# Fitting a minibinder to a strand-and-loop surface of an acetyltransferase

This site on 2,3,4,5-tetrahydropyridine-2,6-dicarboxylate N-acetyltransferase poses a problem of mixed chemistry. Its strands display leucine, isoleucine and valine side chains close to charged lysines, while the adjoining loops offer polar backbone groups. A binder has to cover the greasy parts without stranding the polar ones away from water. Here the candidate is a helical minibinder of 63 residues.

Target sequence: MENKKDSIVICPGARVLGNVEFGSDVSIWFNAVVRGDIESITIGNNSNVQDNCVIHCSNDFPVVIKDNVSIGHGAIIHGCTLEDNVLIGMNATVLNGAHISKNSIVGAGAVVSEGKEFPEGSLILGVPAKVVKQLSQEQIKHIQENADNYRELAKQYVEE

Starting binder: QSSEEELKEILLRMGFSEDEADEMIEPIQQWLNPEEFERIVKEASELLEQGNEKEVFMLLFIQ

Structure prediction before any mutation:
């Protein structure tokens, strides 16, 4: 994965610091903070970090965000792994060592406790977060569509 | 009919089982203050009647 500045949209007010690697077509939205000063942060292709998000690490807990991931407004992604085609709802918190498997949704306001892992295709809700259902293929498609929509929307806010 | 009962009916119509729907009420309600919960449930009901199930899912779980 290469960090290609020309394919990356960083909106006004966003702060990206330290050891952060980007795939293609990544967008970092207004006032988000992505701070790779303790461990590395990797954000894969076609992923978006929406308004006011915080992405940060603890020692021994880098952040790995794979491809087609959408991270909703105000979410806190701290020292965890988000696999391909994951959607994190608004104001959700995902803590050190948690592993959100591909094709999963973490619902708005949920708190995923340290070290938690869930099966692929899970709908994960609540505080503390738990799996309430396996997602249908239609619902999994919604995750991809959301990521694609954000890629298109980001084109409106290209910094000069 | 309470907003909780209305939400459960919406979830059942979306294809969730009785047990799944029962598990979802508290997490959704906990995320929202009471006024937001009532508004969101009414909006979800309207969207569902319009056949907009995708938008219902987005409203309940993503926003």
């Amino acid at each position: 994965m290469e960090n290609k500045k020309d394919s990356i949209v960083i909106c006004p007010g966003a702060r990206v610091l330290g050891n952060v690697e980007f795939g293609s077509d990544v967008s970092i939205w207004f006032n988000a903070v992505v701070r790779g000063d303790i461990e590395s942060i990797t954000i894969g292709n076609n992923s978006n970090v929406q308004d006011n998000c915080v992405i940060h690490c603890s020692n021994d807990f880098p952040v790995v965000i794979k491809d087609n991931v959408s991270i909703g407004h105000g979410a806190i992604i701290h020292g965890c792994t988000l696999e391909d085609n994951v959607l994190i709802g608004m104001n959700a918190t995902v803590l050190n060592g948690a592993h959100i498997s591909k094709n999963s949704i973490v619902g708005a306001g949920a708190v995923v406790s340290e070290g938690k892992e869930f099966p692929e295709g899970s709908l994960i809700l609540g505080v503390p977060a738990k799996v309430v259902k396996q997602l249908s293929q239609e619902q999994i498609k919604h995750i991809q569509e959301n990521a694609d929509n954000y890629r298109e929307l980001a084109k409106q806010y290209v910094e000069e | 009919q309470s907003s909780e009962e209305e939400l459960k009916e919406i979830l059942l119509r979306m294809g969730f089982s009785e047990d799944e729907a029962d598990e979802m009420i508290e997490p959704i309600q906990q995320w929202l203050n009471p006024e937001e919960f009532e508004r969101i449930v009414k909006e979800a009901s309207e969207l569902l009647e319009q056949g907009n199930e995708k938008e219902v899912f987005m409203l309940l779980f993503i926003q």

Every structure and outcome here comes from a computational prediction, and none has been measured.

At the start, the binder's second helix lies across target L125 and V132, with its glutamates pairing with target K130 and K133. Its fourth helix covers target L87, I105 and L123 and makes backbone hydrogen bonds to target M90 and A108. Each variant is built on, and compared with, the best design so far, called the template.

## F to Y at position 16 and M to A at position 24

With F to Y at position 16 and M to A at position 24, predicted binding improves. The loop residue at 16 rests against target K133 with or without the hydroxyl. In helix 2, methionine lies on target L125 and V132, whereas alanine only grazes them, and binder E23 and F57 now reach target V132 and L123, respectively. A smaller side chain may let the helices settle closer, though the edits cannot be credited separately. Both are carried forward.

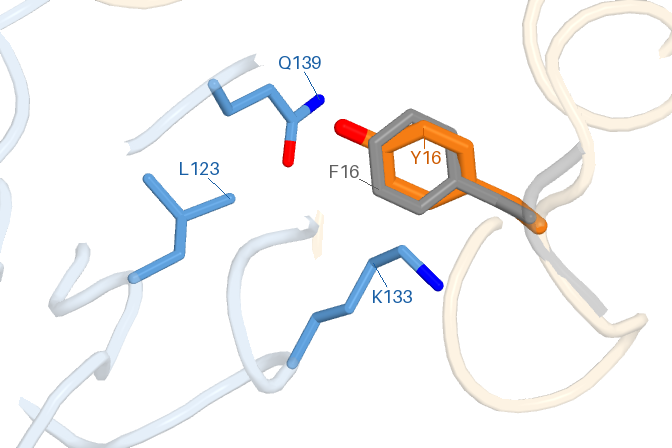
F to Y at position 16, with the old side chain in gray, the new one in orange, and target L123, K133 and Q139 in blue. Throughout, dashed lines are the polar contacts of just the one model drawn; the description keeps to bonds found in a majority of the models.

## A to W at position 24

For the variant with A to W at position 24, predicted affinity falls steeply relative to the template. Alanine just brushes target L125 and V132, and with tryptophan the binder has no reliable placement. The likely reading is that an indole cannot fit between helix and strand. Alanine stays.

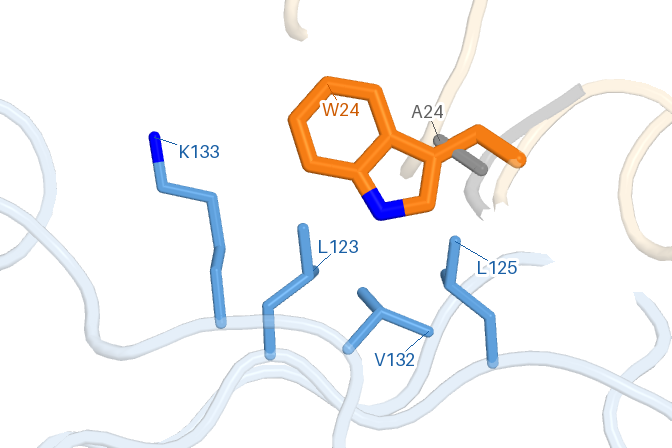
A to W at position 24, beside target L123, L125, V132 and K133.

## A to D at position 24

A to D at position 24 gives a much worse predicted binder. No dependable bound arrangement emerges, so the explanation rests on where alanine sits. Aspartate would add bulk and press a carboxylate toward target L125 and V132, which cannot replace its surrounding water. The template is unchanged.

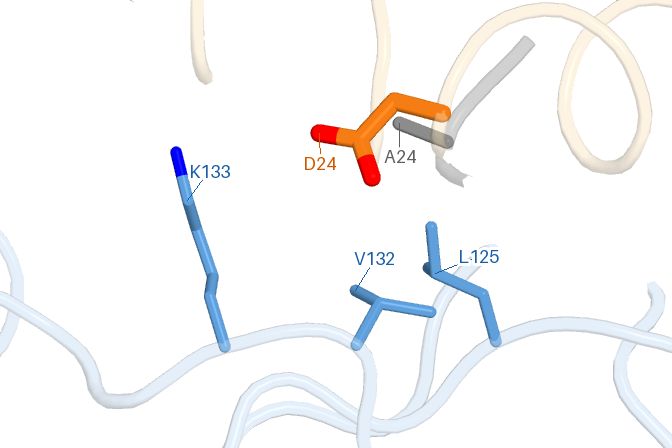
A to D at position 24, with target L125, V132 and K133.

## F to N at position 57

With F to N at position 57, modelled binding deteriorates sharply against the template. The phenylalanine reaches from helix 4 to target I105, L123, L135 and Q139, while the asparagine variant cannot be placed with any certainty. A short polar amide is presumably a poor substitute for a ring on this largely hydrophobic patch. Binder F57 is retained.

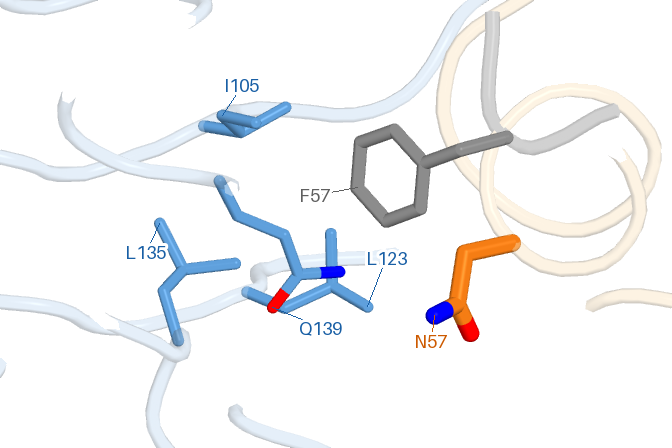
F to N at position 57, among target I105, L123, L135 and Q139.

## E to T at position 20

As for E to T at position 20, predicted binding suffers badly. Glutamate lies along target K133 and forms a salt bridge with it, but the threonine variant yields no trustworthy complex. Threonine is shorter, and its beta branch suits a helix poorly, so lost reach or a disturbed helix 2 could be responsible. The edit is dropped.

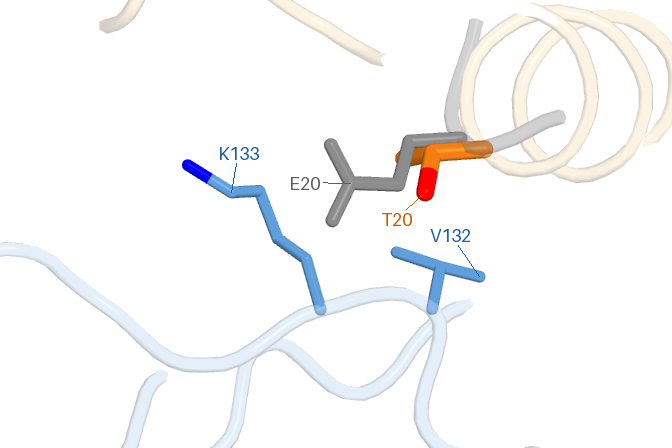
E to T at position 20, next to target V132 and K133.

## W to R at position 31

For W to R at position 31, computed affinity rises far above the template's. Tryptophan covers target N91, A108 and G109, whereas arginine touches only A108, and binder E23 loses its salt bridge to target K130. These diminished contacts do not explain the gain, although a flexible, charged side chain may sit more easily beside these loops than a rigid indole. This variant becomes the template.

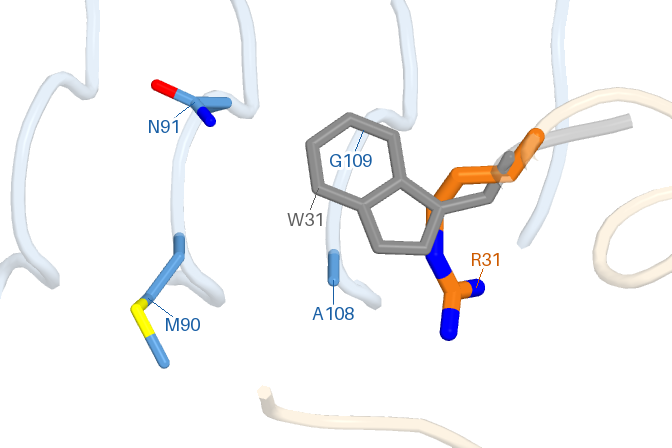
W to R at position 31, with target M90, N91, A108 and G109.

## P to A at position 27

P to A at position 27 makes a better predicted binder. Proline contacts target L125 and G126, and alanine keeps only L125. Elsewhere, the backbone of binder G15 gains a hydrogen bond to target K133, and binder Q30 gains one to the backbone of target V127. Proline lacks the amide hydrogen that a helix uses, so replacing it plausibly lets helix 2 relax and line up these partners. Alanine is carried forward.

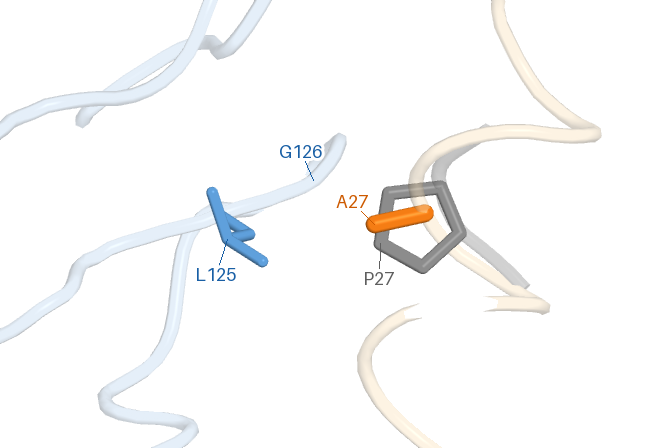
P to A at position 27, against target L125 and G126.

## E to W at position 23

With E to W at position 23, modelled binding holds about steady against the template. Glutamate rests on target V132. Tryptophan spreads over target L125, G126, K130 and V132 and hydrogen-bonds to the L125 backbone, while binder Y16 also reaches V132. The contacts do not reveal why this broader footprint brings no advantage. The template keeps glutamate.

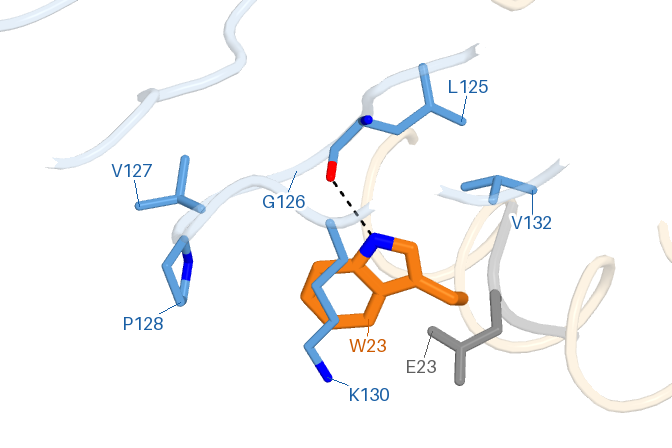
E to W at position 23, with target L125, G126, V127, P128, K130 and V132.

## A to L at position 24

In the case of A to L at position 24, predicted binding suffers heavily. Leucine makes full contact with target L125 and V132, which alanine only skims, but binder G15 loses its hydrogen bond to target K133 and binder E23 comes off V132. Since leucine suits this surface chemically, size is the probable fault: it may prop the helix away from the strand. Alanine remains.

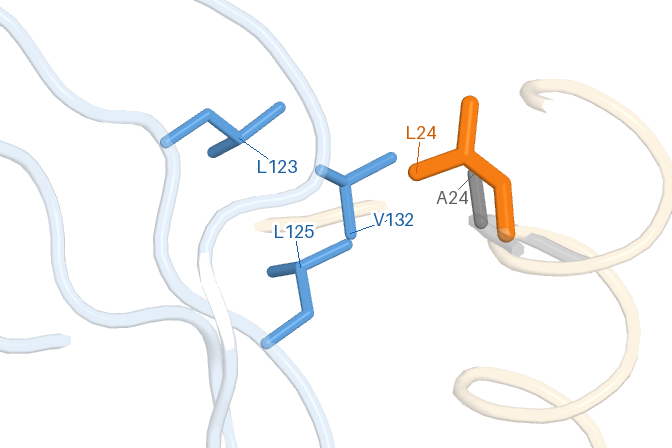
A to L at position 24, facing target L123, L125 and V132.

## E to R at position 6, Y to F at position 16 and E to D at position 23

For the variant combining E to R at position 6, Y to F at position 16 and E to D at position 23, predicted affinity rises. Position 6, in helix 1, has no persistent target contact in either form. The restored phenylalanine keeps target K133 and adds L123. Aspartate stays on target V132 and also lies against K130, forming a salt bridge. Either new interaction could help, but no edit is isolated here. All three enter the template.

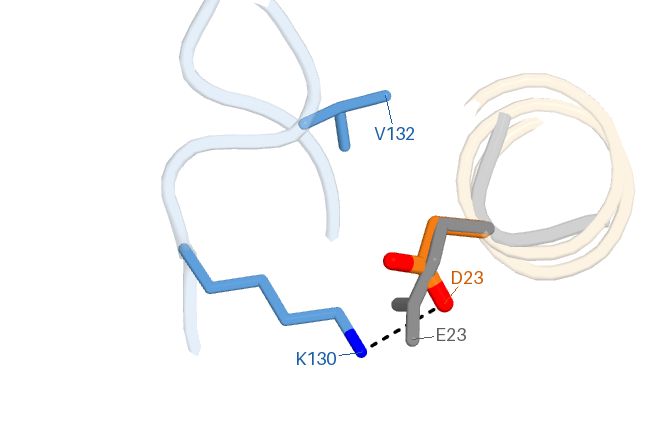
E to D at position 23, beside target K130 and V132.

## K to Y at position 54

K to Y at position 54 brings no real change in predicted binding. Lysine and tyrosine both lean on H142 in a target helix, which suggests that an aliphatic stem serves this contact about as well as a ring. Lysine is kept.

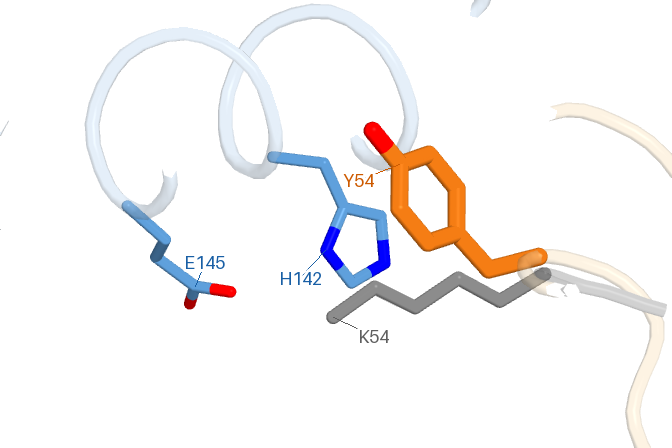
K to Y at position 54, near target H142 and E145.

## A to R at position 24, E to D at position 26 and Q to F at position 63

With A to R at position 24, E to D at position 26 and Q to F at position 63, computed binding deteriorates greatly. In the template, binder E26 hardly reaches target K130 and binder Q63 rests on target M90. The variant's own placement is too uncertain to read. Arginine crowding target L125 and V132 is the natural suspect, given the other results at 24, but its companions may contribute. None is adopted.

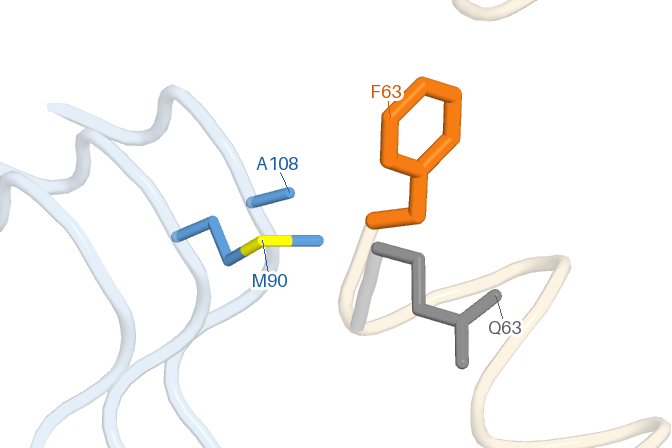
Q to F at position 63, with target M90 and A108.

## E to Q at position 20

As for E to Q at position 20, predicted binding is essentially unaffected. Both side chains lie along target V132 and K133, and in this template glutamate no longer shows its salt bridge. Set beside the threonine result, this suggests that length or helix compatibility matters more than charge. Glutamate stays.

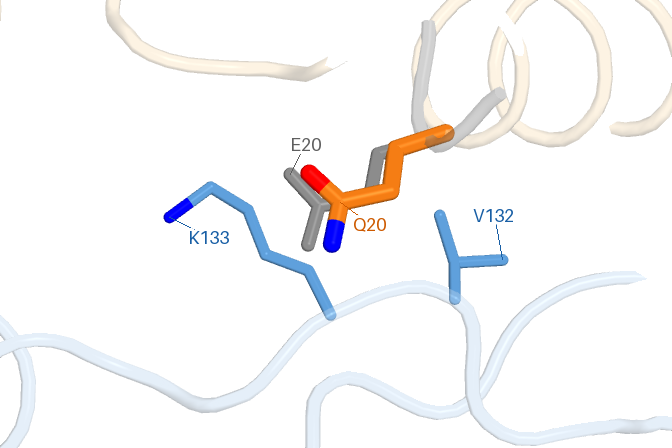
E to Q at position 20, alongside target V132 and K133.

## K to Y at position 54, F to M at position 61 and Q to G at position 63

For K to Y at position 54, F to M at position 61 and Q to G at position 63 together, modelled affinity falls. Tyrosine still meets target H142, and methionine preserves both the contact with target L125 and the backbone hydrogen bond to A108. Glycine only skims target M90 and A108, where glutamine sat firmly on M90, and binder I62 loses target I105. Tyrosine alone is neutral, so suspicion falls on the edits at 61 and 63, which may loosen the end of helix 4. The template stands.

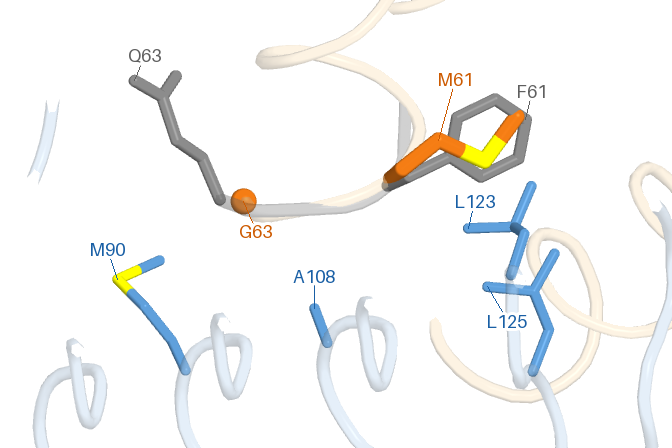
F to M at position 61 and Q to G at position 63, with target M90, A108, L123 and L125.

## D to S at position 23, A to K at position 24 and R to V at position 31

D to S at position 23, A to K at position 24 and R to V at position 31 give a far worse predicted binder. There is no credible complex to inspect. Serine would forfeit the salt bridge to target K130, lysine would probably crowd L125 and V132, and valine might fall short of A108. Their shares cannot be separated, and all are discarded.

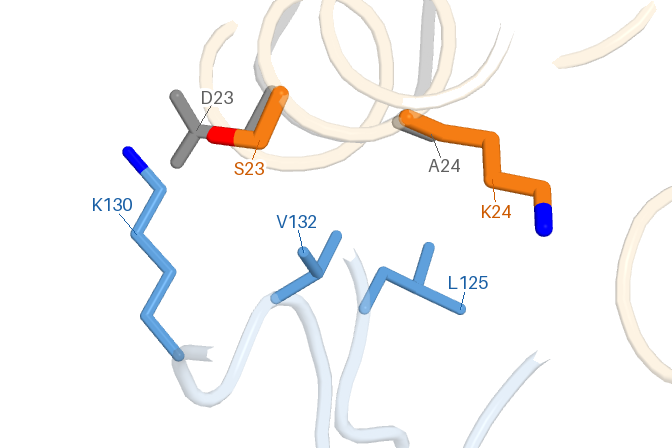
D to S at position 23 and A to K at position 24, laid onto the template's pose beside target L125, K130 and V132.

## F to I at position 16 and A to G at position 27

With F to I at position 16 and A to G at position 27, predicted binding deteriorates severely against the template. Isoleucine keeps target K133 but loses L123, while glycine gives up target L125 and scarcely meets G126. New contacts from binder M58 to target H142 and binder F61 to target L123 do not compensate. Thinner hydrophobic cover and a more flexible helix 2 are both plausible causes. Neither edit is kept.

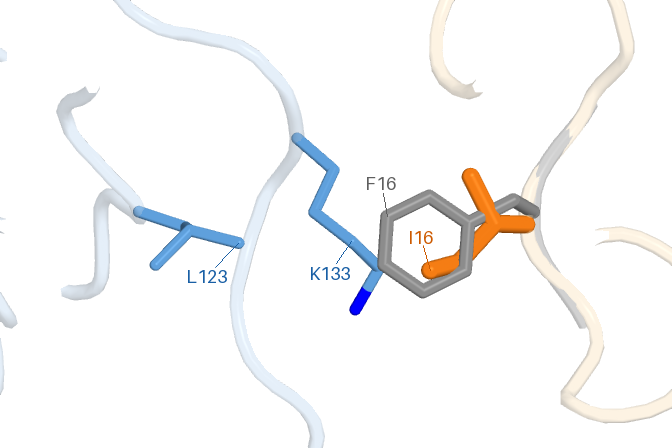
F to I at position 16, next to target L123 and K133.

## F to W at position 61

In the case of F to W at position 61, computed binding suffers. Tryptophan retains the backbone hydrogen bond to target A108 and the contact with L125, and it adds L123. The contacts alone do not account for the decline, though the larger ring may fit less comfortably. Phenylalanine remains.

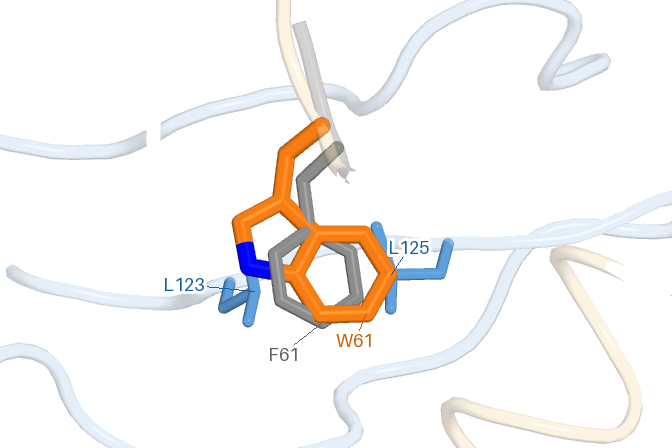
F to W at position 61, against target L123 and L125.

## The resulting design and what the target asks of it

The best design overall carries E to R at position 6, E to D at position 23, M to A at position 24, P to A at position 27 and W to R at position 31, with position 16 back at phenylalanine. Its predicted binding is far better than the starting binder's, and its interface is modelled with confidence.

Final binder: QSSEERLKEILLRMGFSEDEADDAIEAIQQRLNPEEFERIVKEASELLEQGNEKEVFMLLFIQ

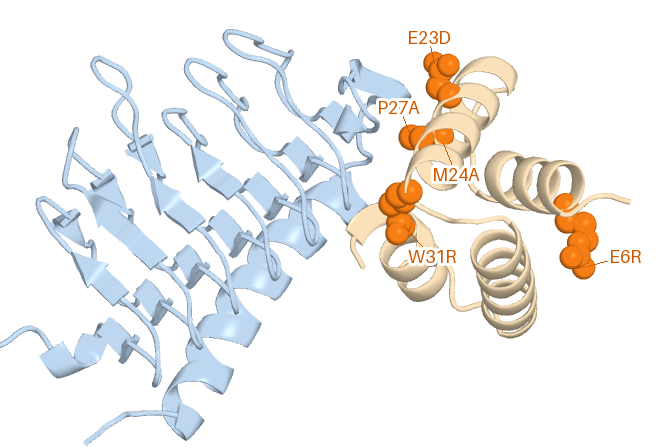
The whole final complex, with the target in pale blue, the binder in pale orange and the side chains that differ from the start as orange spheres.

The predictions favor hydrophobic cover for the target's strands: binder F57 on target I105, L123 and L135, binder F61 on L125, binder I62 on L87 and I105, and binder F16 on L123. Backbone hydrogen bonds from binder positions 61 and 62 to target A108 and M90 secure the loops.

Along helix 2, they favor alanine at 24 and 27, a long polar side chain such as glutamate or glutamine at 20, and arginine over tryptophan at 31. Aspartate at 23 pairs with target K130, though its benefit is seen only alongside other edits. Position 54, in helix 4, accepts lysine or tyrosine.

The predictions disfavor every larger residue tried at 24, proline at 27, threonine at 20, asparagine at 57 and tryptophan at 61. Glycine at 27 or 63 is suspect but untested alone. Extra contact from a bigger side chain is a poor guide on this surface, where a small residue that lets its neighbors reach the target can serve better.